# Designing a minibinder for a lipoyl domain-containing protein

The target is a lipoyl domain-containing protein from Pseudomonadota, possibly just one domain of it: MSAVSLNVDAWKDIDPATEALVDKWLVAEGAAVRAGQVLANVVLVKSNMDVVAPASGRLERILVKPGETFGKGKPIAELKESA

The starting binder has 94 residues: SEERRRRRRGLIRYLRELLEKRIAEAEKRIESRRGRRARLLFKQLLNILERIAAGEDARIGADEVREAAEAFDLSEEDRNFIYMVLDILRDLMQ

Here is the predicted structure of the unmutated complex.
Amino acid sequence: MSAVSLNVDAWKDIDPATEALVDKWLVAEGAAVRAGQVLANVVLVKSNMDVVAPASGRLERILVKPGETFGKGKPIAELKESA
Amino acid sequence: SEERRRRRRGLIRYLRELLEKRIAEAEKRIESRRGRRARLLFKQLLNILERIAAGEDARIGADEVREAAEAFDLSEEDRNFIYMVLDILRDLMQ
Repeated sequence: MSAVSLNVDAWKDIDPATEALVDKWLVAEGAAVRAGQVLANVVLVKSNMDVVAPASGRLERILVKPGETFGKGKPIAELKESA
Repeated sequence: SEERRRRRRGLIRYLRELLEKRIAEAEKRIESRRGRRARLLFKQLLNILERIAAGEDARIGADEVREAAEAFDLSEEDRNFIYMVLDILRDLMQ
């Protein structure tokens, strides 16, 4: 099981306590995904960013829903990697 | 002085109540992009207020809210409210 998260480098020069917002999910729970596939659009301060799949597999569970926020380093979904 | 401390406590209480009201109102607009982004910034302002009340430095966070308010597609009402709150927070941090 792999964590899906926004790269912590996105918080460079940003208050580490600042939270990001999930604008939308592009993939449903249970969907097959490929490494590098854009899974969600998020906002951190003024920047729109994409969160991508770290590996190919199945998007097992969405932890942070559209309209919800998340902190630096927090996973927003769980990915079950395929062999 | 006691008068200065009382004034500060009153202003913090006033701003907390105002932000809590605006957050609750923004919850009714969560389906829109504008509403979600307004709610985000109102919550960030409340967090900043609580850090100031605890004696913490919140200047970087306040700068971030100002940047976001300039960049986001917000209603004029929401943007002006955010700027007003940021001005009050700046005074509290002095």

The target site combines strand residues, including L21, D23, V43, N48 and T69, with loops carrying D15, E19, V45 and K46. The binder meets it mainly through helices 2 and 3.

All structures and effects here come from comparing computed models of the complex, not from measurement. Each variant is built on, and judged against, the best design so far. Residues are the binder's unless marked as the target's.

## Helix 2 and the target's strands

What does I30K/L40F do, changing a loop residue and a helix 2 residue?

Prediction: Binding is expected to be weaker. L40 rested against target L21, while I30 only grazed target G67. The variant has no reliable pose, so the effects of the new charge and the new ring cannot be separated.

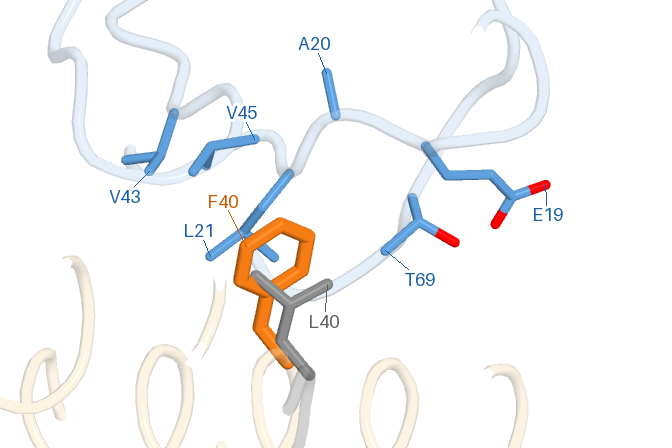
L40F near target L21, V43 and V45, with the old side chain gray, the new one orange and target residues blue. The close-ups each come from a single predicted structure, whose polar contacts are dashed; the discussion ignores those that don't recur across predictions.

How does L40Y fare on its own?

Prediction: The modelled interface improves, and Y40 is carried forward. Where leucine reached only target L21, tyrosine lies against target E19, A20, L21 and T69 and hydrogen-bonds to the backbone of target E19 and V45. A broad ring with a polar tip probably suits this mix of nonpolar surface and exposed backbone. R33 and R36 also gain salt bridges to target D23.

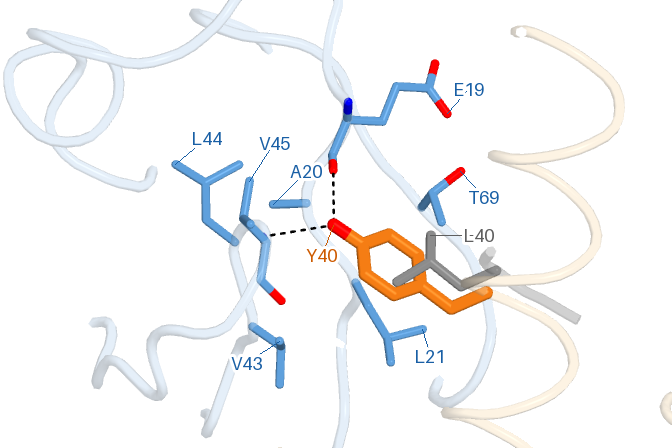
L40Y among target E19, A20, L21, V45 and T69.

What about Y40M/E64D, which alters both helices?

Prediction: This is expected to be a much weaker binder, and it cannot be placed with confidence. Methionine lacks the tyrosine's ring and hydroxyl. Aspartate shortens E64, which hydrogen-bonded to target T18 and the backbone of target D15. Either change could matter.

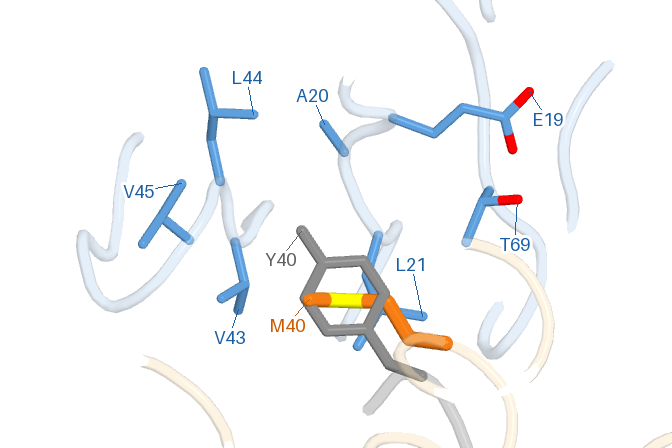
Y40M among target E19, L21, V45 and T69.

Does R33I/R51S, replacing two helix 2 arginines, change the picture?

Prediction: The pair is predicted to impair binding. R33 formed a salt bridge with target D23, and R51 with target D15. I33 now only brushes its partner and S51 makes no lasting contact, while R36 also loses its bridge to target D23. These acidic sites seem to favor positive partners.

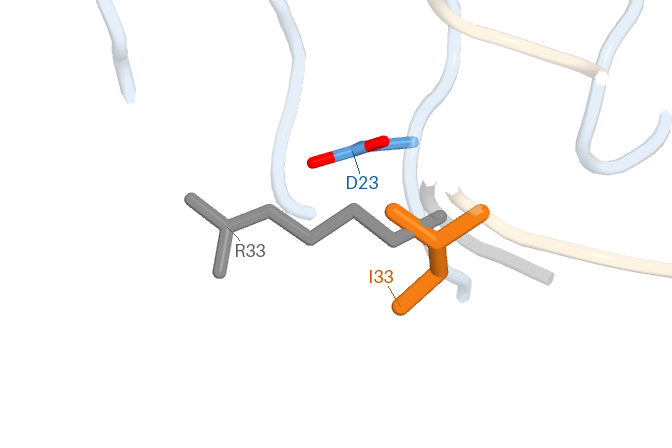
R33I beside target D23.

## Across helices 2 and 3

What follows from R39L/E64P, one mutation in each helix?

Prediction: The modelled interface deteriorates, leaving no dependable pose. Leucine cannot supply the side-chain hydrogen bond from R39 to the backbone of target G67. Proline removes the E64 carboxylate and may distort helix 3.

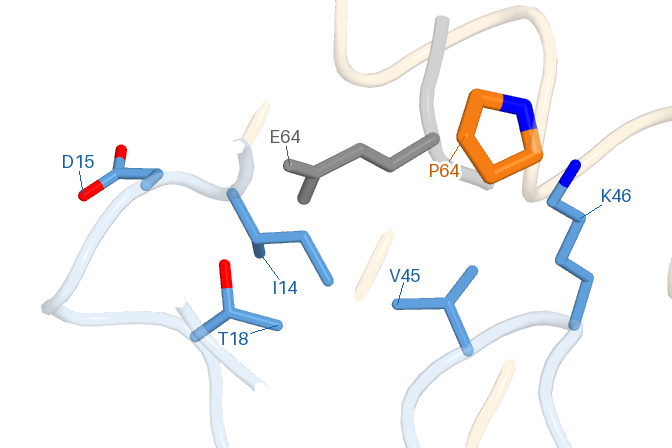
E64P near target I14, D15, T18 and V45.

How does helix 2 respond to R36N/Y40H?

Prediction: Predicted binding is far weaker, and the binder's placement is uncertain. R36 engaged both the charge and the backbone of target D23, a role that short, neutral asparagine is unlikely to fill. Histidine keeps a ring at position 40 but lacks tyrosine's reach. Their separate costs are unknown.

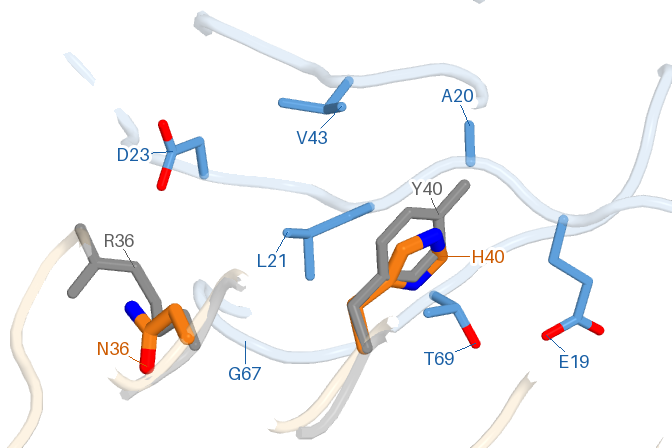
Y40H and R36N, laid onto the earlier design's pose, near target E19, L21, D23 and G67.

What happens with E64V/F72W, in helix 3 and the loop beyond?

Prediction: The combination is predicted to be strongly deleterious. F72 sat against target V43 and K46, where tryptophan may be too bulky. Valine gives up the polar side chain of E64 and is less suited to a helix. With no trustworthy pose, both explanations are tentative.

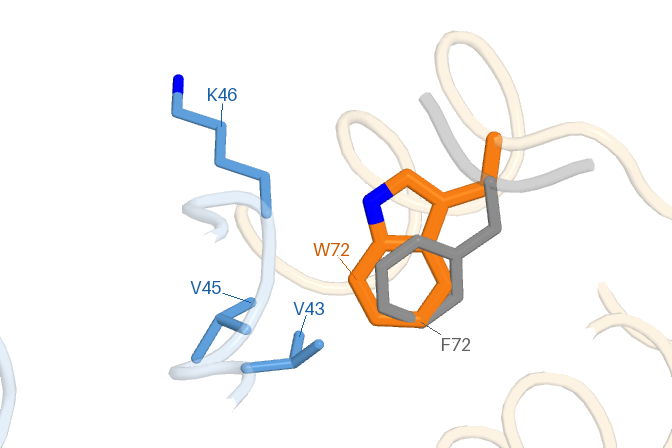
F72W beside target V43, V45 and K46.

And E67R, a charge reversal in helix 3?

Prediction: The variant is expected to be a far weaker binder, with no settled pose. E67 formed a salt bridge with target K46. Arginine would put like charges together, a plausible reason for so large an effect from a single mutation.

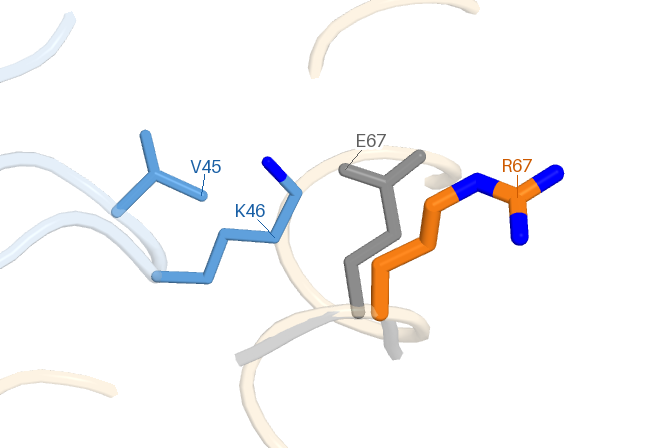
E67R near target V45 and K46.

What does E64A do by itself?

Prediction: The mutation is predicted to be roughly neutral and is not kept. Alanine touches only target V45, losing the contact with target I14 and the hydrogen bonds to target D15 and T18. Meanwhile Y40 gains contact with target V45, and E67 fits closer against target K46. Despite its contacts, E64 appears dispensable in this design.

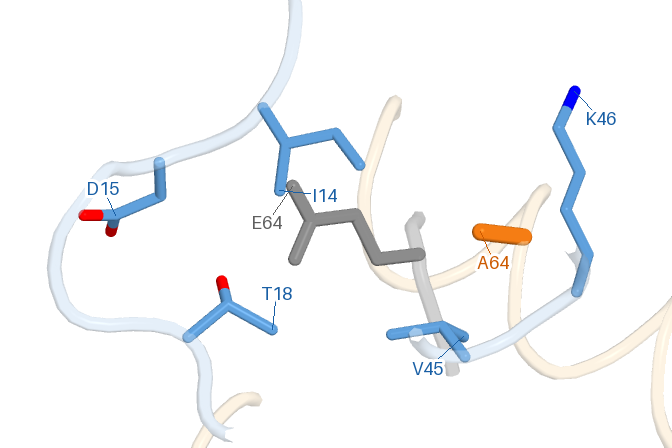
E64A near target I14, D15, T18 and V45.

Now consider R37Q/Q44R: what if helix 2 trades a charge between these positions?

Prediction: The modelled interface deteriorates sharply, and no convincing pose emerges. R37 had a salt bridge to target D23 and a hydrogen bond to target N48, whereas Q44 only skimmed target T18 and E19. Losing the bridge is a likely cost, though R44 may also fit poorly.

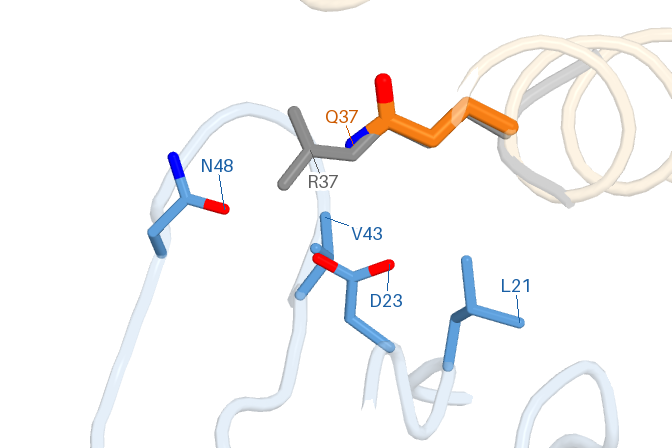
R37Q near target D23 and N48.

How does E64D behave alone?

Prediction: Predicted binding is essentially unchanged, so E64 stays. Aspartate gives up the hydrogen bonds to target D15 and T18 but keeps touching target V45 and forms a salt bridge with target K46. This points to Y40M as the main cause of the earlier Y40M/E64D result.

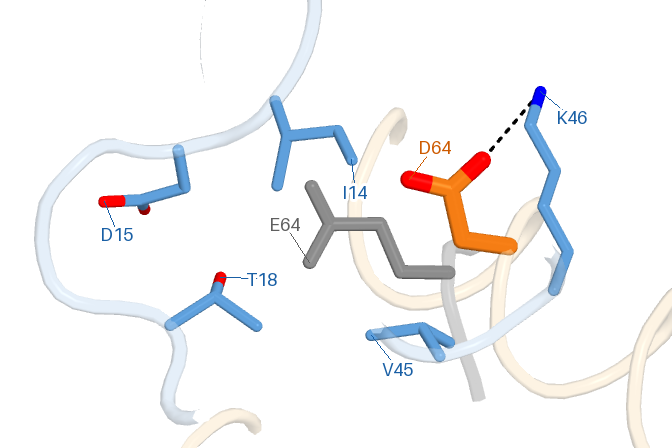
E64D near target D15, T18, V45 and K46.

## Around the target's acidic residues

What comes of N47L/G61A, in helices 2 and 3 respectively?

Prediction: This is expected to be a much stronger binder, and both mutations are carried forward. Neither original residue held a steady contact. Now L47 lies against target E19 and A61 against target D15, while K43 and Q44 gain hydrogen bonds to target T69 and E19, respectively. Even acidic residues offer carbon atoms to pack against, and both replacements favor helices. Neither mutation can be credited alone.

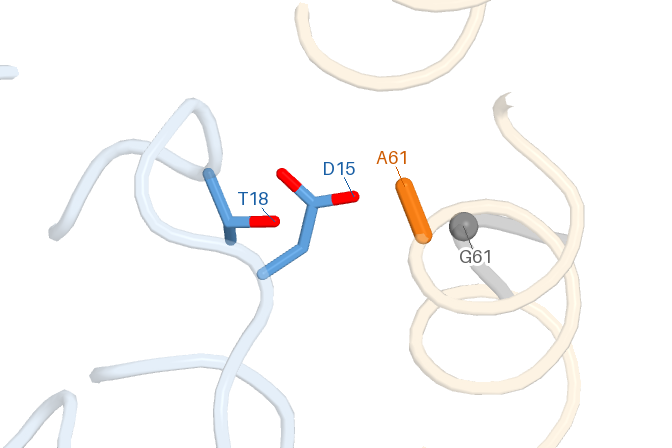
G61A beside target D15 and T18.

With those in place, what is the effect of E64Q?

Prediction: It is predicted to impair binding severely. Glutamine retains contact with target V45 but loses target I14, D15 and T18. Similar losses were tolerated with alanine, so contacts alone do not explain this. The carboxylate may matter more now that L47 and A61 are present.

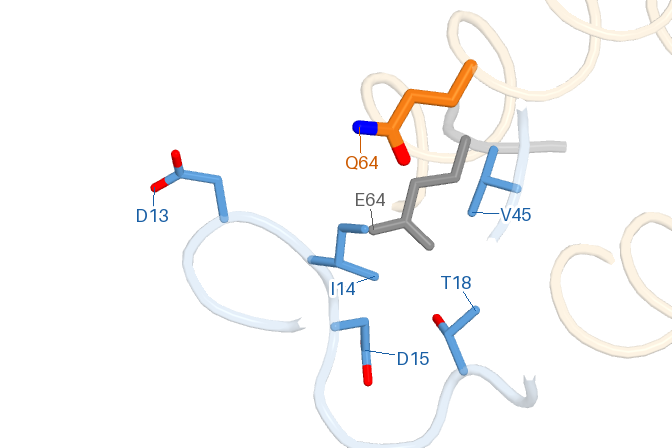
E64Q near target I14, D15, T18 and V45.

How does R37T/A68S, one mutation per helix, compare?

Prediction: Predicted binding is much weaker, with the pose left unresolved. Threonine has neither the charge nor the length R37 used to engage target D23 and N48. Serine adds polarity where A68 nestled against target V45 and K46. Either could contribute.

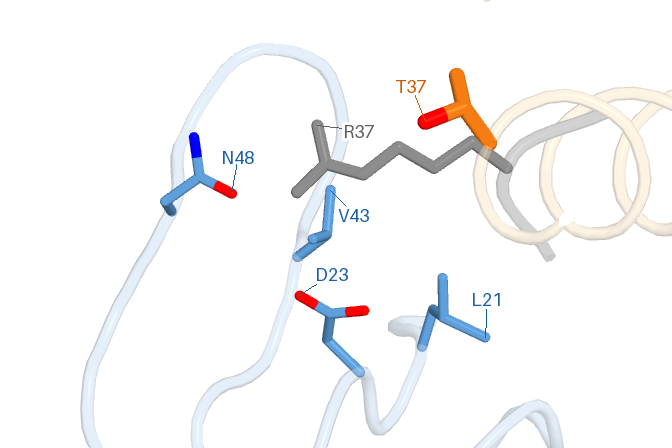
R37T near target D23 and N48.

What if K43F/A61L puts larger nonpolar side chains on both helices?

Prediction: The modelled interface deteriorates greatly. K43 hydrogen-bonded to target T69, but F43 finds no stable partner. Position 61 switches from target D15 to target V45, and both Q44 and L47 lose their hold on target E19. The added bulk may shift how the helices sit.

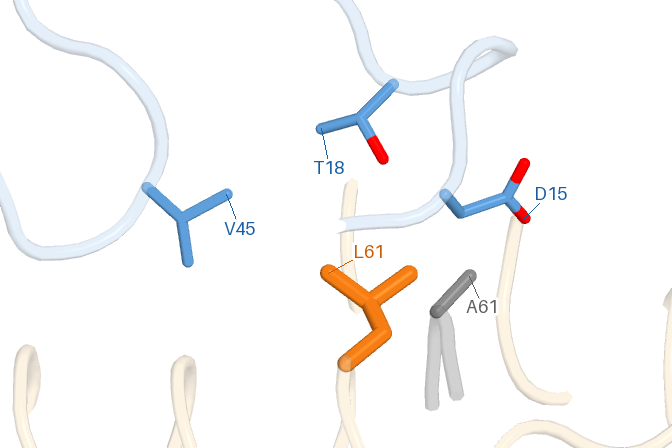
A61L near target D15, T18 and V45.

Where does R37H/R51L, both in helix 2, lead?

Prediction: These mutations are predicted to be highly deleterious, and the model offers no firm pose. R37 paired with target D23, while R51 paired with target D15 and leaned on target A17. Neither mostly uncharged histidine nor leucine is a good substitute in a salt bridge.

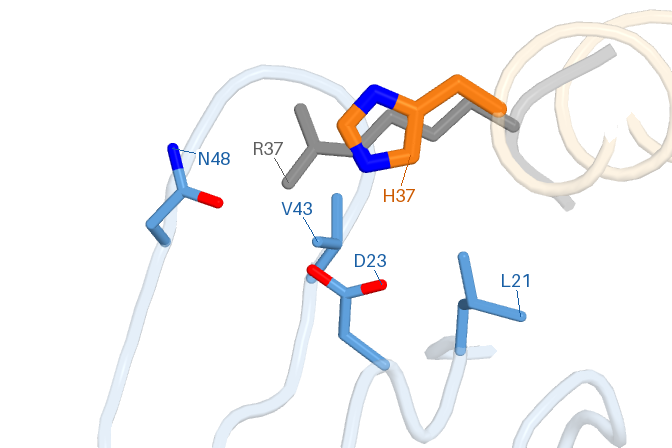
R37H near target D23 and N48.

What about R33K/I60L, a conservative swap in each helix?

Prediction: The pair is predicted to be beneficial and is kept. R33 only grazed target D23 and N48 in the best design so far, and K33 still just brushes target D23. L60 rests on target D15 as isoleucine did, and A68 loses contact with target K46. The contacts do not explain the gain, though leucine's greater preference for helices might help.

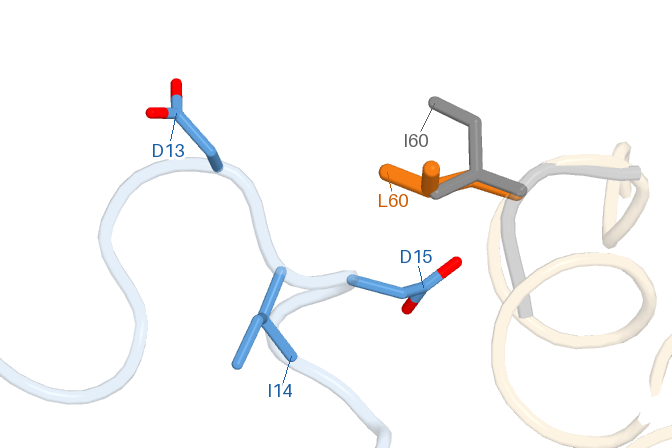
I60L beside target D13, I14 and D15.

## What the target wants

The best design overall carries R33K/L40Y/N47L/I60L/G61A. It has a confidently modelled interface and is expected to be a much stronger binder than the start.

Its sequence is: SEERRRRRRGLIRYLRELLEKRIAEAEKRIESKRGRRARYLFKQLLLILERIAAGEDARLAADEVREAAEAFDLSEEDRNFIYMVLDILRDLMQ

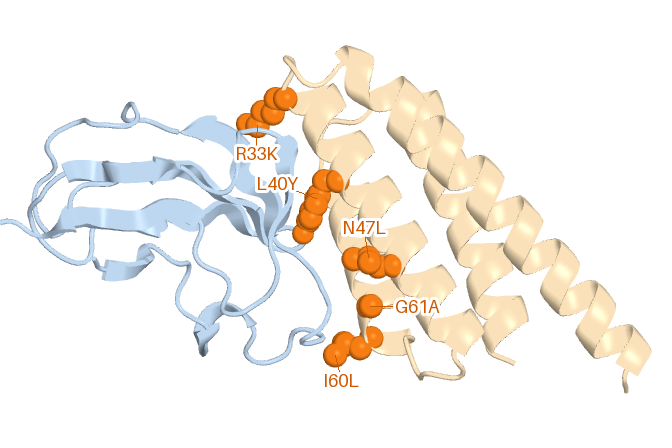
The final complex, with the target pale blue, the binder pale orange and side chains that differ from the start as orange spheres.

The predictions favor tyrosine at position 40, covering the surface around target L21 while hydrogen-bonding to the target's backbone. Around it they favor complementary charges: R36 and R37 for target D23, R51 for target D15, and E67 for target K46. R39, K43 and Q44 add hydrogen bonds to target G67, T69 and E19, respectively.

Modest nonpolar side chains complete the modelled fit: L47 on target E19, L60 and A61 on target D15, A68 on target V45 and F72 on target V43. Position 64 tolerates alanine or aspartate before N47L/G61A is added, but glutamate is the safer choice afterwards.

The clearest things to avoid are a positive charge at position 67 and glutamine at 64. The predictions also argue against replacing Y40, removing the arginines that face target D23 and D15, or enlarging positions 61 and 72, although that evidence comes from paired mutations.